Mutating a minibinder against a DUF4145 domain-containing protein

Target: MINAIRQSLGKKFDLKLVEELLASYREAKENFYIGGLRLSAVEGGRFCEAAFRLLEQATTQKFTPLNKNLDTERLIITLSNIASGTHSDSVRLYIPRCLRTVYDIRNNRNTAHLADGIDPNMQDASLVISVIDWVMAEFVRLYNKTTADEAKAIINNIVTKRAPTVQGFSGFLKVLRPELKASSYVLLLLYERSATYSELESWVRPTMRRNLRRTLSNLVDSCAFAHYDREKYIITQLGCAEIEKKKLHCIEG

Starting binder: MSSDKWLKKLRKLLRFVYKRGATHSELTEVFIQLVKVGDDEKKMKKAIKKIKKEWKKKYKKRKKKKS

Co-folded model of the target and the binder:
């Protein structure tokens, strides 16, 4: 994936800038998968610095060196003033707004915790990851110098981690791969969303409920694929890797 | 609309749809819908109301099928 993205963008953009975009992207994703205390490190600013410079290069043929300050507010305004039709609305409007949101999250990280049991750090980190995934996919879509099929494959690899084999129904999560054994079924639910024991009990198949505590104990204690924080079960980086290795998150896998 | 106010509205909307069964992919779609609306407060309020209505319908329809 990373080499494919490098090839896709490297013919259009400065190679050092593309490498910085990729390095910052990888760093944020790694911190997110580690989780726990590392969630506060998923702030996305480094990615934004590189991404804004890609927007500069795309629209002006030049970009602010990485070691110099970039006036992002001025750039956002400048991009919005580019004539419609000369560059995509994603370049003029949507990507800049996405990147601004990442900065806004960083500046407003101390928002009071809501009483719905959702960890604010996890919510913010998840949003940052969603933003950089979408922006990366959009850059590939817009500036790909490889075939349309190769670009589509790159974009699909960026988004397939979002577990197309799990579907939500009014807060109920259903795994769309009914053949999976209990450990894989539960892990795939956690890949989609952190969950309490009660939520997991209601979502698993009836035949899996009797052994659910043992299944979760094995995932947490024996495999280290999940972590229990006294309320919720949370998939770990090892758990995510297991999902991806076995392609549990894919229809074809 | 100030960035703090916008972010507060965004977080609240994402929690609202999350509680109604939105997947991570669906949360991303909701976020991008708001990004495409822009900073106009009236258009933003209208978009949020529409998204909430759609997700209330999804939630109610799923509960009706279960009963």
């Amino acid at each position: 994936m990373i080499n494919a993205i490098r090839q896709s963008l490297g013919k259009k953009f400065d190679l050092k800038l593309v490498e910085e975009l990729l390095a910052s992207y990888r760093e944020a994703k790694e911190n997110f998968y580690i989780g726990g205390l590392r969630l506060s490190a998923v702030e996305g600013g480094r990615f934004c610095e590189a991404a804004f410079r890609l927007l500069e290069q795309a629209t002006t043929q030049k970009f602010t060196p990485l070691n110099k300050n970039l006036d992002t507010e001025r750039l956002i305004i400048t991009l919005s003033n580019i004539a419609s039709g000369t560059h995509s609305d994603s370049v003029r409007l949507y990507i800049p707004r996405c990147l601004r949101t990442v900065y806004d999250i960083r500046n407003n990280r101390n928002t009071a915790h809501l009483a719905d049991g959702i960890d604010p750090n996890m919510q913010d980190a998840s949003l940052v990851i969603s933003v950089i995934d979408w922006v990366m996919a959009e850059f590939v879509r817009l500036y790909n110098k490889t075939t349309a099929d190769e670009a589509k494959a790159i974009i699909n690899n960026i988004v397939t981690k979002r577990a197309p084999t799990v579907q939500g129904f009014s807060g109920f999560l259903k795994v769309l791969r009914p053949e999976l054994k209990a450990s894989s079924y539960v892990l795939l639910l956690l890949y989609e969303r952190s969950a309490t024991y009660s939520e997991l009990e209601s979502w698993v198949r009836p035949t899996m409920r009797r052994n659910l505590r043992r299944t979760l104990s094995n995932l947490v204690d024996s495999c280290a694929f999940a972590h229990y924080d006294r309320e919720k079960y949370i998939i770990t980086q090892l758990g995510c890797a297991e999902i991806e290795k076995k392609k549990l998150h894919c229809i074809e896998g | 609309m100030s960035s703090d106010k916008w972010l507060k509205k965004l977080r609240k909307l994402l929690r609202f749809v999350y509680k109604r069964g939105a997947t991570h992919s669906e949360l991303t779609e909701v976020f991008i819908q708001l990004v495409k609306v822009g900073d106009d407060e009236k258009k933003m309020k209208k978009a949020i109301k529409k998204i909430k209505k759609e997700w209330k319908k999804k939630y109610k329809k799923r509960k009706k099928k279960k009963s």

The site is a mostly helical surface of the target, where nonpolar Leu127, Ile105 and Trp134 sit among charged residues such as Arg97, Arg100, Asp104 and Asp124. A loop carrying Asn108, Asp116 and Ile118 borders it. The 67-residue binder meets this surface mainly with its first two helices. Every structure here is predicted, and every binding outcome is inferred from those structures without measurement. Each design is built on the best one so far, the baseline, and compared with it. Mutations are always in the binder.

Design 1 is Leu14Val/Gly38Glu. Leu14, in helix 1, rests on target Leu127, while Gly38, in a loop, only grazes target Arg97. Taken together, the mutations appear to favor predicted binding. Val14 keeps the Leu127 contact, and Glu38 lies against Arg97 and forms a salt bridge with target Arg100. Binder Asp39 also pairs with Arg97, and binder Trp6 gains a hydrogen bond to target Thr101. Acidic side chains meeting this basic patch are a plausible cause, although neither mutation is tested alone. Both enter the baseline.

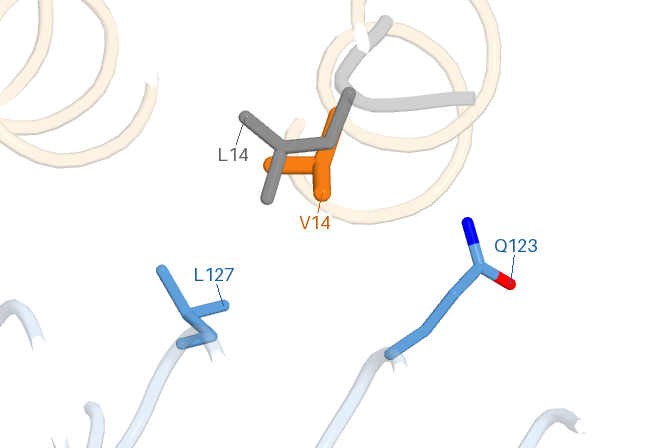
Leu14Val beside target Gln123 and Leu127, with the old side chain gray, the new one orange and target residues blue. In every panel, a dashed line is a polar contact in that particular model; the text follows the consensus of the predictions, so the two can differ.

Design 2 is Leu7Tyr/Arg20His, both in helix 1. Leu7 sits against target Asp104, Ile105 and Asn108, and Arg20 has no stable partner. The model expects binding to fall sharply. Tyr7 loses Ile105, His20 makes no lasting contact either, and the binder shifts, with its Arg15 leaving target Ile118. The ring may fit poorly where leucine sat, though an indirect effect of His20 cannot be excluded. The baseline stays.

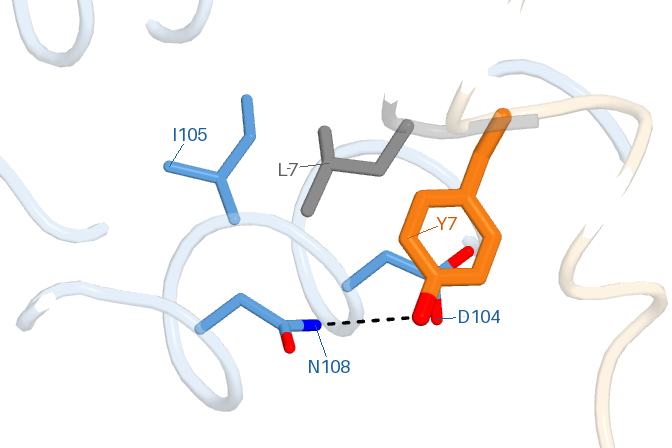
Leu7Tyr with target Asp104, Ile105 and Asn108.

Design 3 is Arg11Pro/Leu27Tyr. Arg11, in helix 1, forms a salt bridge with target Asp124, hydrogen-bonds to the Asn108 backbone and touches Asn110. Leu27, in helix 2, just brushes target Ser126 and Ser130. With these mutations in place, predicted binding drops steeply. Pro11 only skims Ile105 and Leu127, and Tyr27 leans on Ser126. The binder moves, and although its Arg15 picks up Asp124, its Trp6 loses the Thr101 bond and its Leu7 loses Ile105 and Asn108. Proline is the likelier culprit, since it removes arginine's polar contacts and tends to distort helices. Neither mutation is kept.

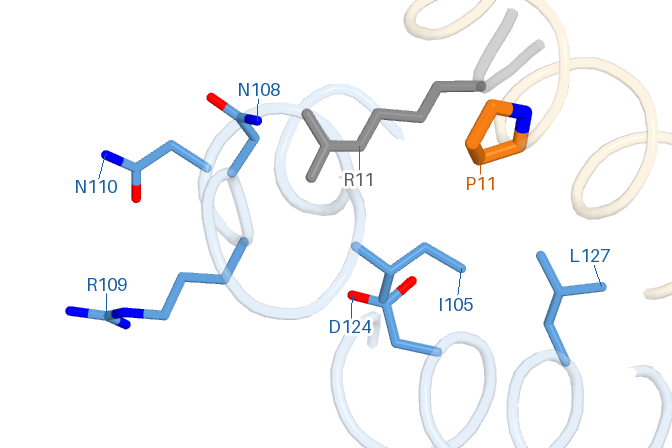
Arg11Pro with target Ile105, Asn108, Arg109, Asn110, Asp124 and Leu127.

Design 4 is Phe31Thr. Phe31, in helix 2, packs against target Cys98, Thr101, Leu127 and Val131. Relative to the baseline, the mutation raises predicted affinity. Thr31 touches only Leu127, but the binder settles into a new position in which its His24 hydrogen-bonds to target Ser130 and its Thr28 packs against that serine. The large ring may have been holding helix 2 away from a better fit, despite its own contacts. Thr31 joins the baseline.

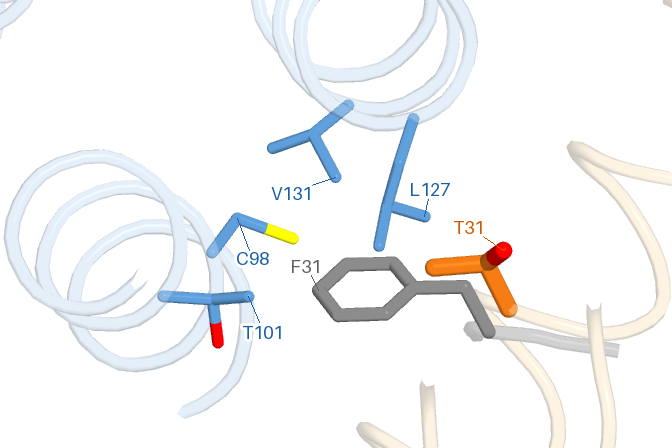
Phe31Thr with target Cys98, Thr101, Leu127 and Val131.

Design 5 is Ser3Asp/Leu10Ile, both in helix 1. Ser3 hydrogen-bonds to target Arg100, and Leu10 rests on target Leu127. This form of the binder is predicted to grip the target far less tightly. Asp3 makes a salt bridge with Arg100 but also lies near the target's acidic Glu73 and Asp104, and Ile10 hardly reaches Leu127. Charge repulsion, looser packing or both could be responsible. The pair is dropped.

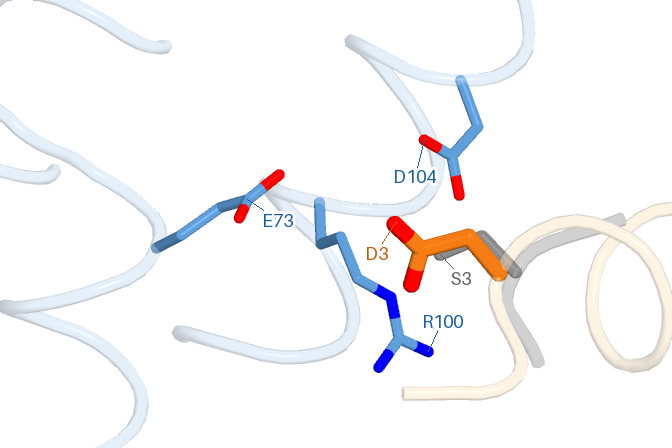
Ser3Asp with target Glu73, Arg100 and Asp104.

Design 6 is Arg11Phe/Thr31Ala. In the current baseline, Arg11 pairs with target Asp124 and Thr31 touches target Leu127. The calculations indicate that the change strongly disfavors complex formation. Phe11 finds nonpolar partners in target Ile105 and Leu127 but cannot make the salt bridge. Ala31 nearly loses Leu127, and binder Leu7 comes off target Asn108. The effects cannot be separated, but this setback, like design 3, involves giving up Arg11, which suggests that its charge matters. The baseline is unchanged.

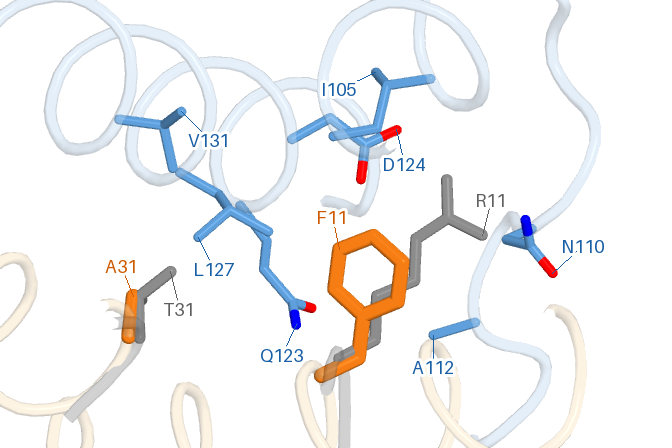
Arg11Phe/Thr31Ala with target Ile105, Asn110, Ala112, Gln123, Asp124, Leu127 and Val131.

Design 7 is Ser3Gly/Val35Ser. Ser3 has its bond to target Arg100. Val35, in helix 2, nestles against target Tyr94, Arg97 and Cys98, and its backbone hydrogen-bonds to Arg97. Taken together, the mutations appear to disfavor binding heavily in the model. The binder can no longer be placed reliably, so there are no new contacts to read. From chemistry alone, serine is a poor substitute for valine in a nonpolar contact, and glycine removes a hydroxyl and may loosen the helix. Neither is carried forward.

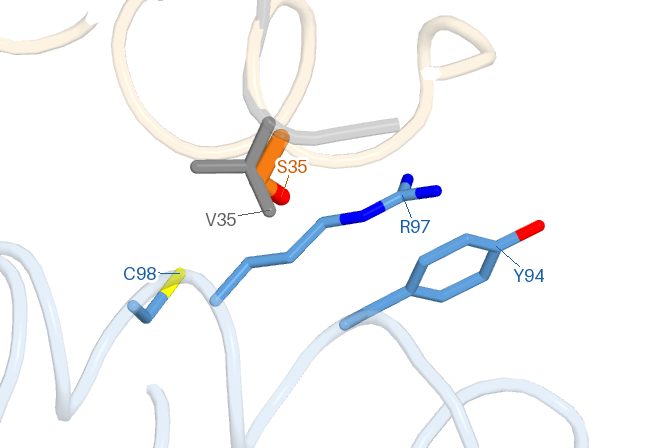
Val35Ser with target Tyr94, Arg97 and Cys98.

Design 8 is Trp6Gln/Lys19Glu, both in helix 1. Trp6 hydrogen-bonds to target Thr101, while Lys19 pairs with target Asp116 and touches Ile118. The model expects a large fall in binding. Neither new side chain holds a target contact, binder Tyr18 leaves Ile118, and binder Val35 leaves target Tyr94. Glutamine may be unable to fill tryptophan's role, and glutamate brings a like charge toward Asp116, so either could contribute. Both are set aside.

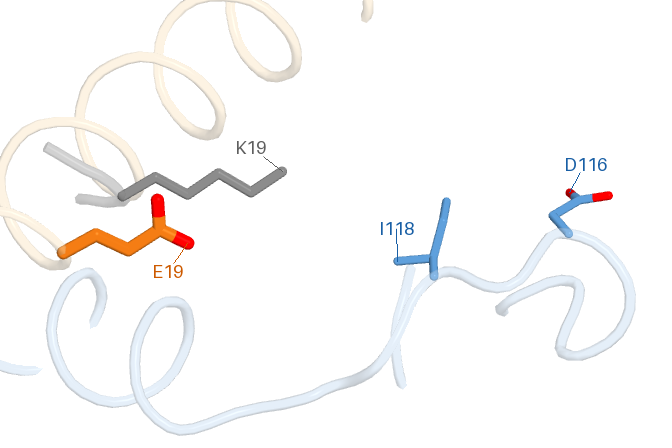
Lys19Glu with target Asp116 and Ile118.

Design 9 is Leu7Lys, at the residue that packs against target Asp104, Ile105 and Asn108. With lysine in place, predicted binding falls a long way. Lys7 touches only Asp104 and forms no salt bridge with it. The binder also loses its Trp6 bond to Thr101 and its Thr28 packing against Ser130. Like tyrosine, lysine gives up Ile105, suggesting that this spot suits a compact nonpolar side chain despite the nearby acid. Leu7 stays.

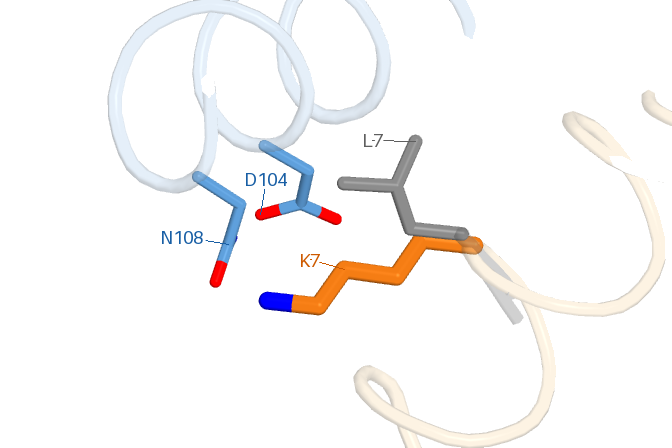
Leu7Lys with target Asp104 and Asn108, the old binder overlaid on the new pose.

Design 10 is Thr31His, at the helix 2 residue touching target Leu127. Against the baseline, it lowers predicted affinity. His31 reaches target Cys98, Thr101, Leu127 and Val131, as phenylalanine did, and adds a hydrogen bond to Thr101. However, binder Trp6 loses its own bond to Thr101, and binder Thr28 loses both its bond and its packing with Ser130. Again, a ring here seems to gain local contacts at its neighbors' expense. Thr31 is retained.

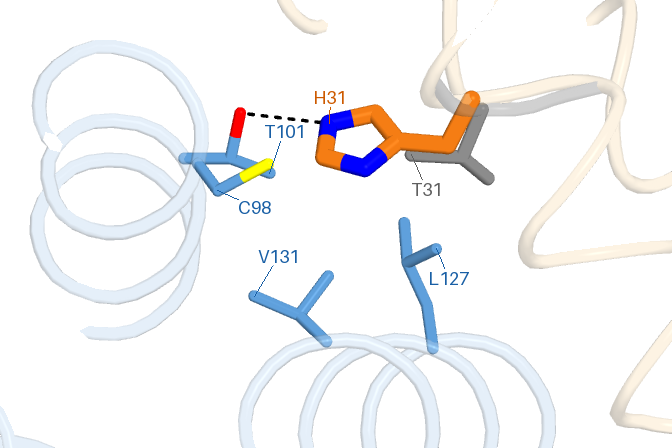
Thr31His with target Cys98, Thr101, Leu127 and Val131, the old binder overlaid on the new pose.

Design 11 is Lys19Leu, replacing the lysine that meets target Asp116 and Ile118. This form is predicted to grip the target about as tightly as before. Leu19 has no consistent partner, and binder His24 loses its bond to Ser130. The lysine's salt bridge therefore seems dispensable, which points to the loss of Trp6, the charge reversal or both as the problem in design 8. The baseline keeps Lys19.

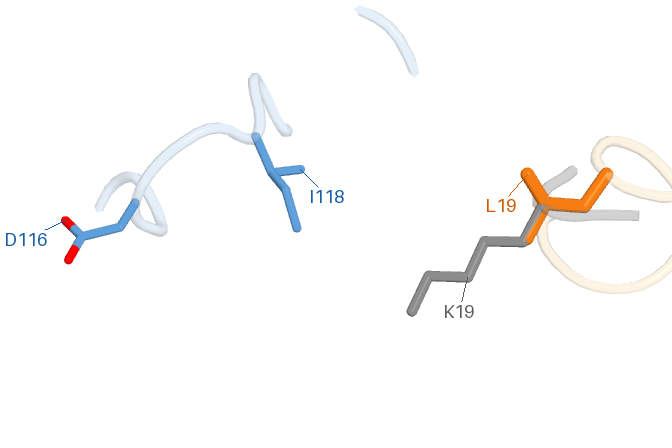
Lys19Leu with target Asp116 and Ile118.

Design 12 is Leu7Phe/Leu27Tyr. Leu7 contacts target Asp104, Ile105 and Asn108, and Leu27 only grazes target Ser130. The calculations indicate that the pair disfavors complex formation. Phe7 keeps leucine's partners, and Tyr27 hydrogen-bonds to the backbone of target Gln123 while packing against Ser126 and Leu127. The visible cost is the bond from binder Trp6 to Thr101. The extra bulk may disturb the fit, but the contacts do not show which ring is responsible. Neither is adopted.

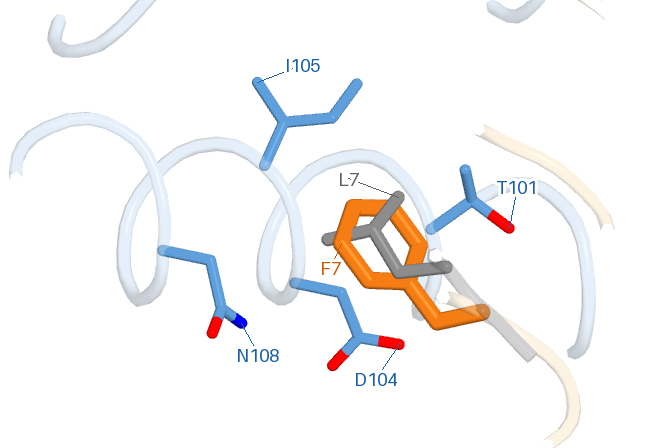
Leu7Phe with target Thr101, Asp104, Ile105 and Asn108.

Design 13 is Ser3Arg/Leu27Ile. Ser3 hydrogen-bonds to target Arg100, and Leu27 sits at the edge of target Ser130. Taken together, the mutations appear to favor binding in the model. Arg3 packs against Arg100 and target Asp104 and forms a salt bridge with the latter, while binder Leu7 loses Asn108. Ile27 makes as little contact as leucine did. The new salt bridge may outweigh repulsion from Arg100, which would also fit the setback with Asp3, though neither substitution is tested alone. Both mutations enter the baseline.

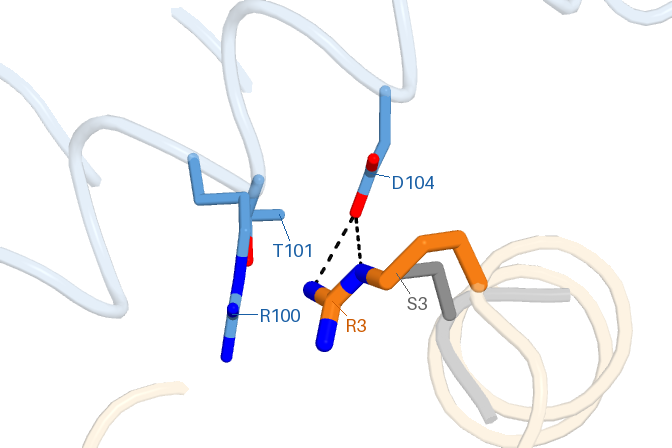
Ser3Arg with target Arg100, Thr101 and Asp104.

Design 14 is Glu29Asp, at a helix 2 position with no stable target contact. The model expects binding to hold. Asp29 finds no partner either, and the charge is preserved, which probably explains the lack of effect. The baseline keeps Glu29.

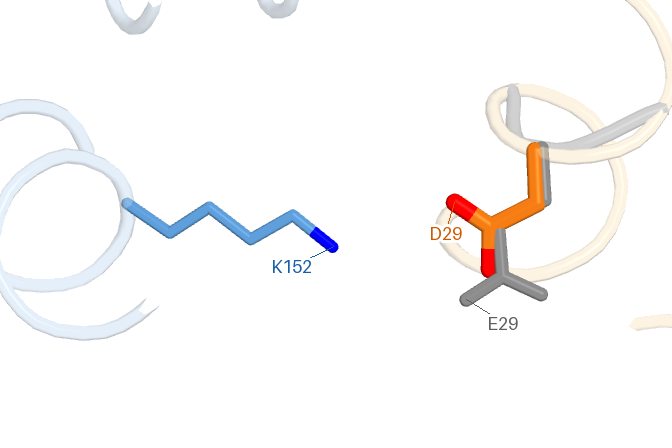
Glu29Asp with target Lys152.

Design 15 is Thr28Phe. Thr28, in helix 2, hydrogen-bonds to target Ser130 and packs against it and Trp134. With phenylalanine in place, predicted binding falls sharply. Phe28 touches the same residues but cannot make the hydrogen bond, and the binder shifts. Its His24 gives up packing against Ser130 and a bond to target Asp133, meeting target Phe32 instead. This spot seems to need something small and polar, and Thr28 stays.

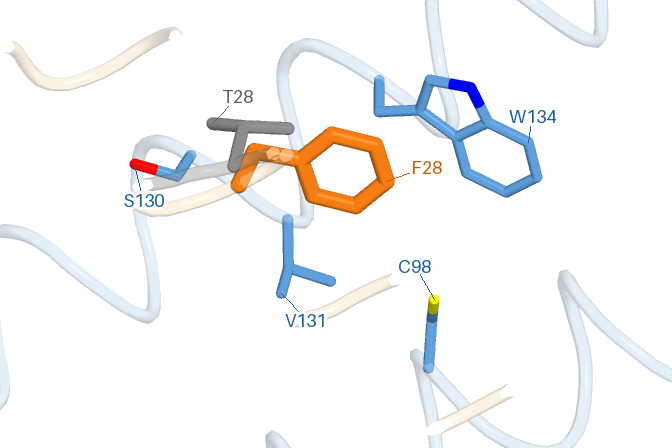
Thr28Phe with target Cys98, Ser130, Val131 and Trp134, the old binder overlaid on the new pose.

The best overall is design 13, which carries Ser3Arg/Leu14Val/Leu27Ile/Phe31Thr/Gly38Glu. Its interface is modelled with confidence, and it is predicted to bind far better than the starting binder.

Final binder: MSRDKWLKKLRKLVRFVYKRGATHSEITEVTIQLVKVEDDEKKMKKAIKKIKKEWKKKYKKRKKKKS

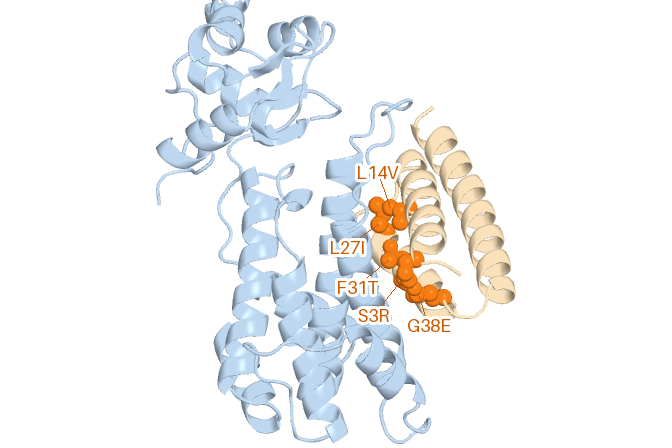
The whole final complex, with the target pale blue, the binder pale orange and side chains that differ from the start as orange spheres.

For this target, the predictions favor matched charges around a modestly sized core. Binder Arg3 and Arg11 face target Asp104 and Asp124, while binder Glu38 and Asp39 face target Arg100 and Arg97. The nonpolar contacts come from binder Leu7 on target Ile105, Leu10 on Leu127, Ile32 on Trp134, and Val35 on Tyr94 and Cys98. Binder Trp6 bonds to target Thr101, and binder His24 and Thr28 bond to target Ser130, with a small threonine at binder position 31 apparently letting helix 2 settle. Binder positions 19 and 29 tolerate leucine and aspartate, respectively.

The clearest things to avoid, according to the predictions, are rings at binder positions 28 and 31 and lysine at 7. Paired mutations also argue, less directly, against rings at 7 and 27, acids at 3 and 19, and replacing Trp6, Leu10, Arg11 or Val35. Extra contacts from one bulky side chain are a poor guide here, because they often come with lost hydrogen bonds elsewhere.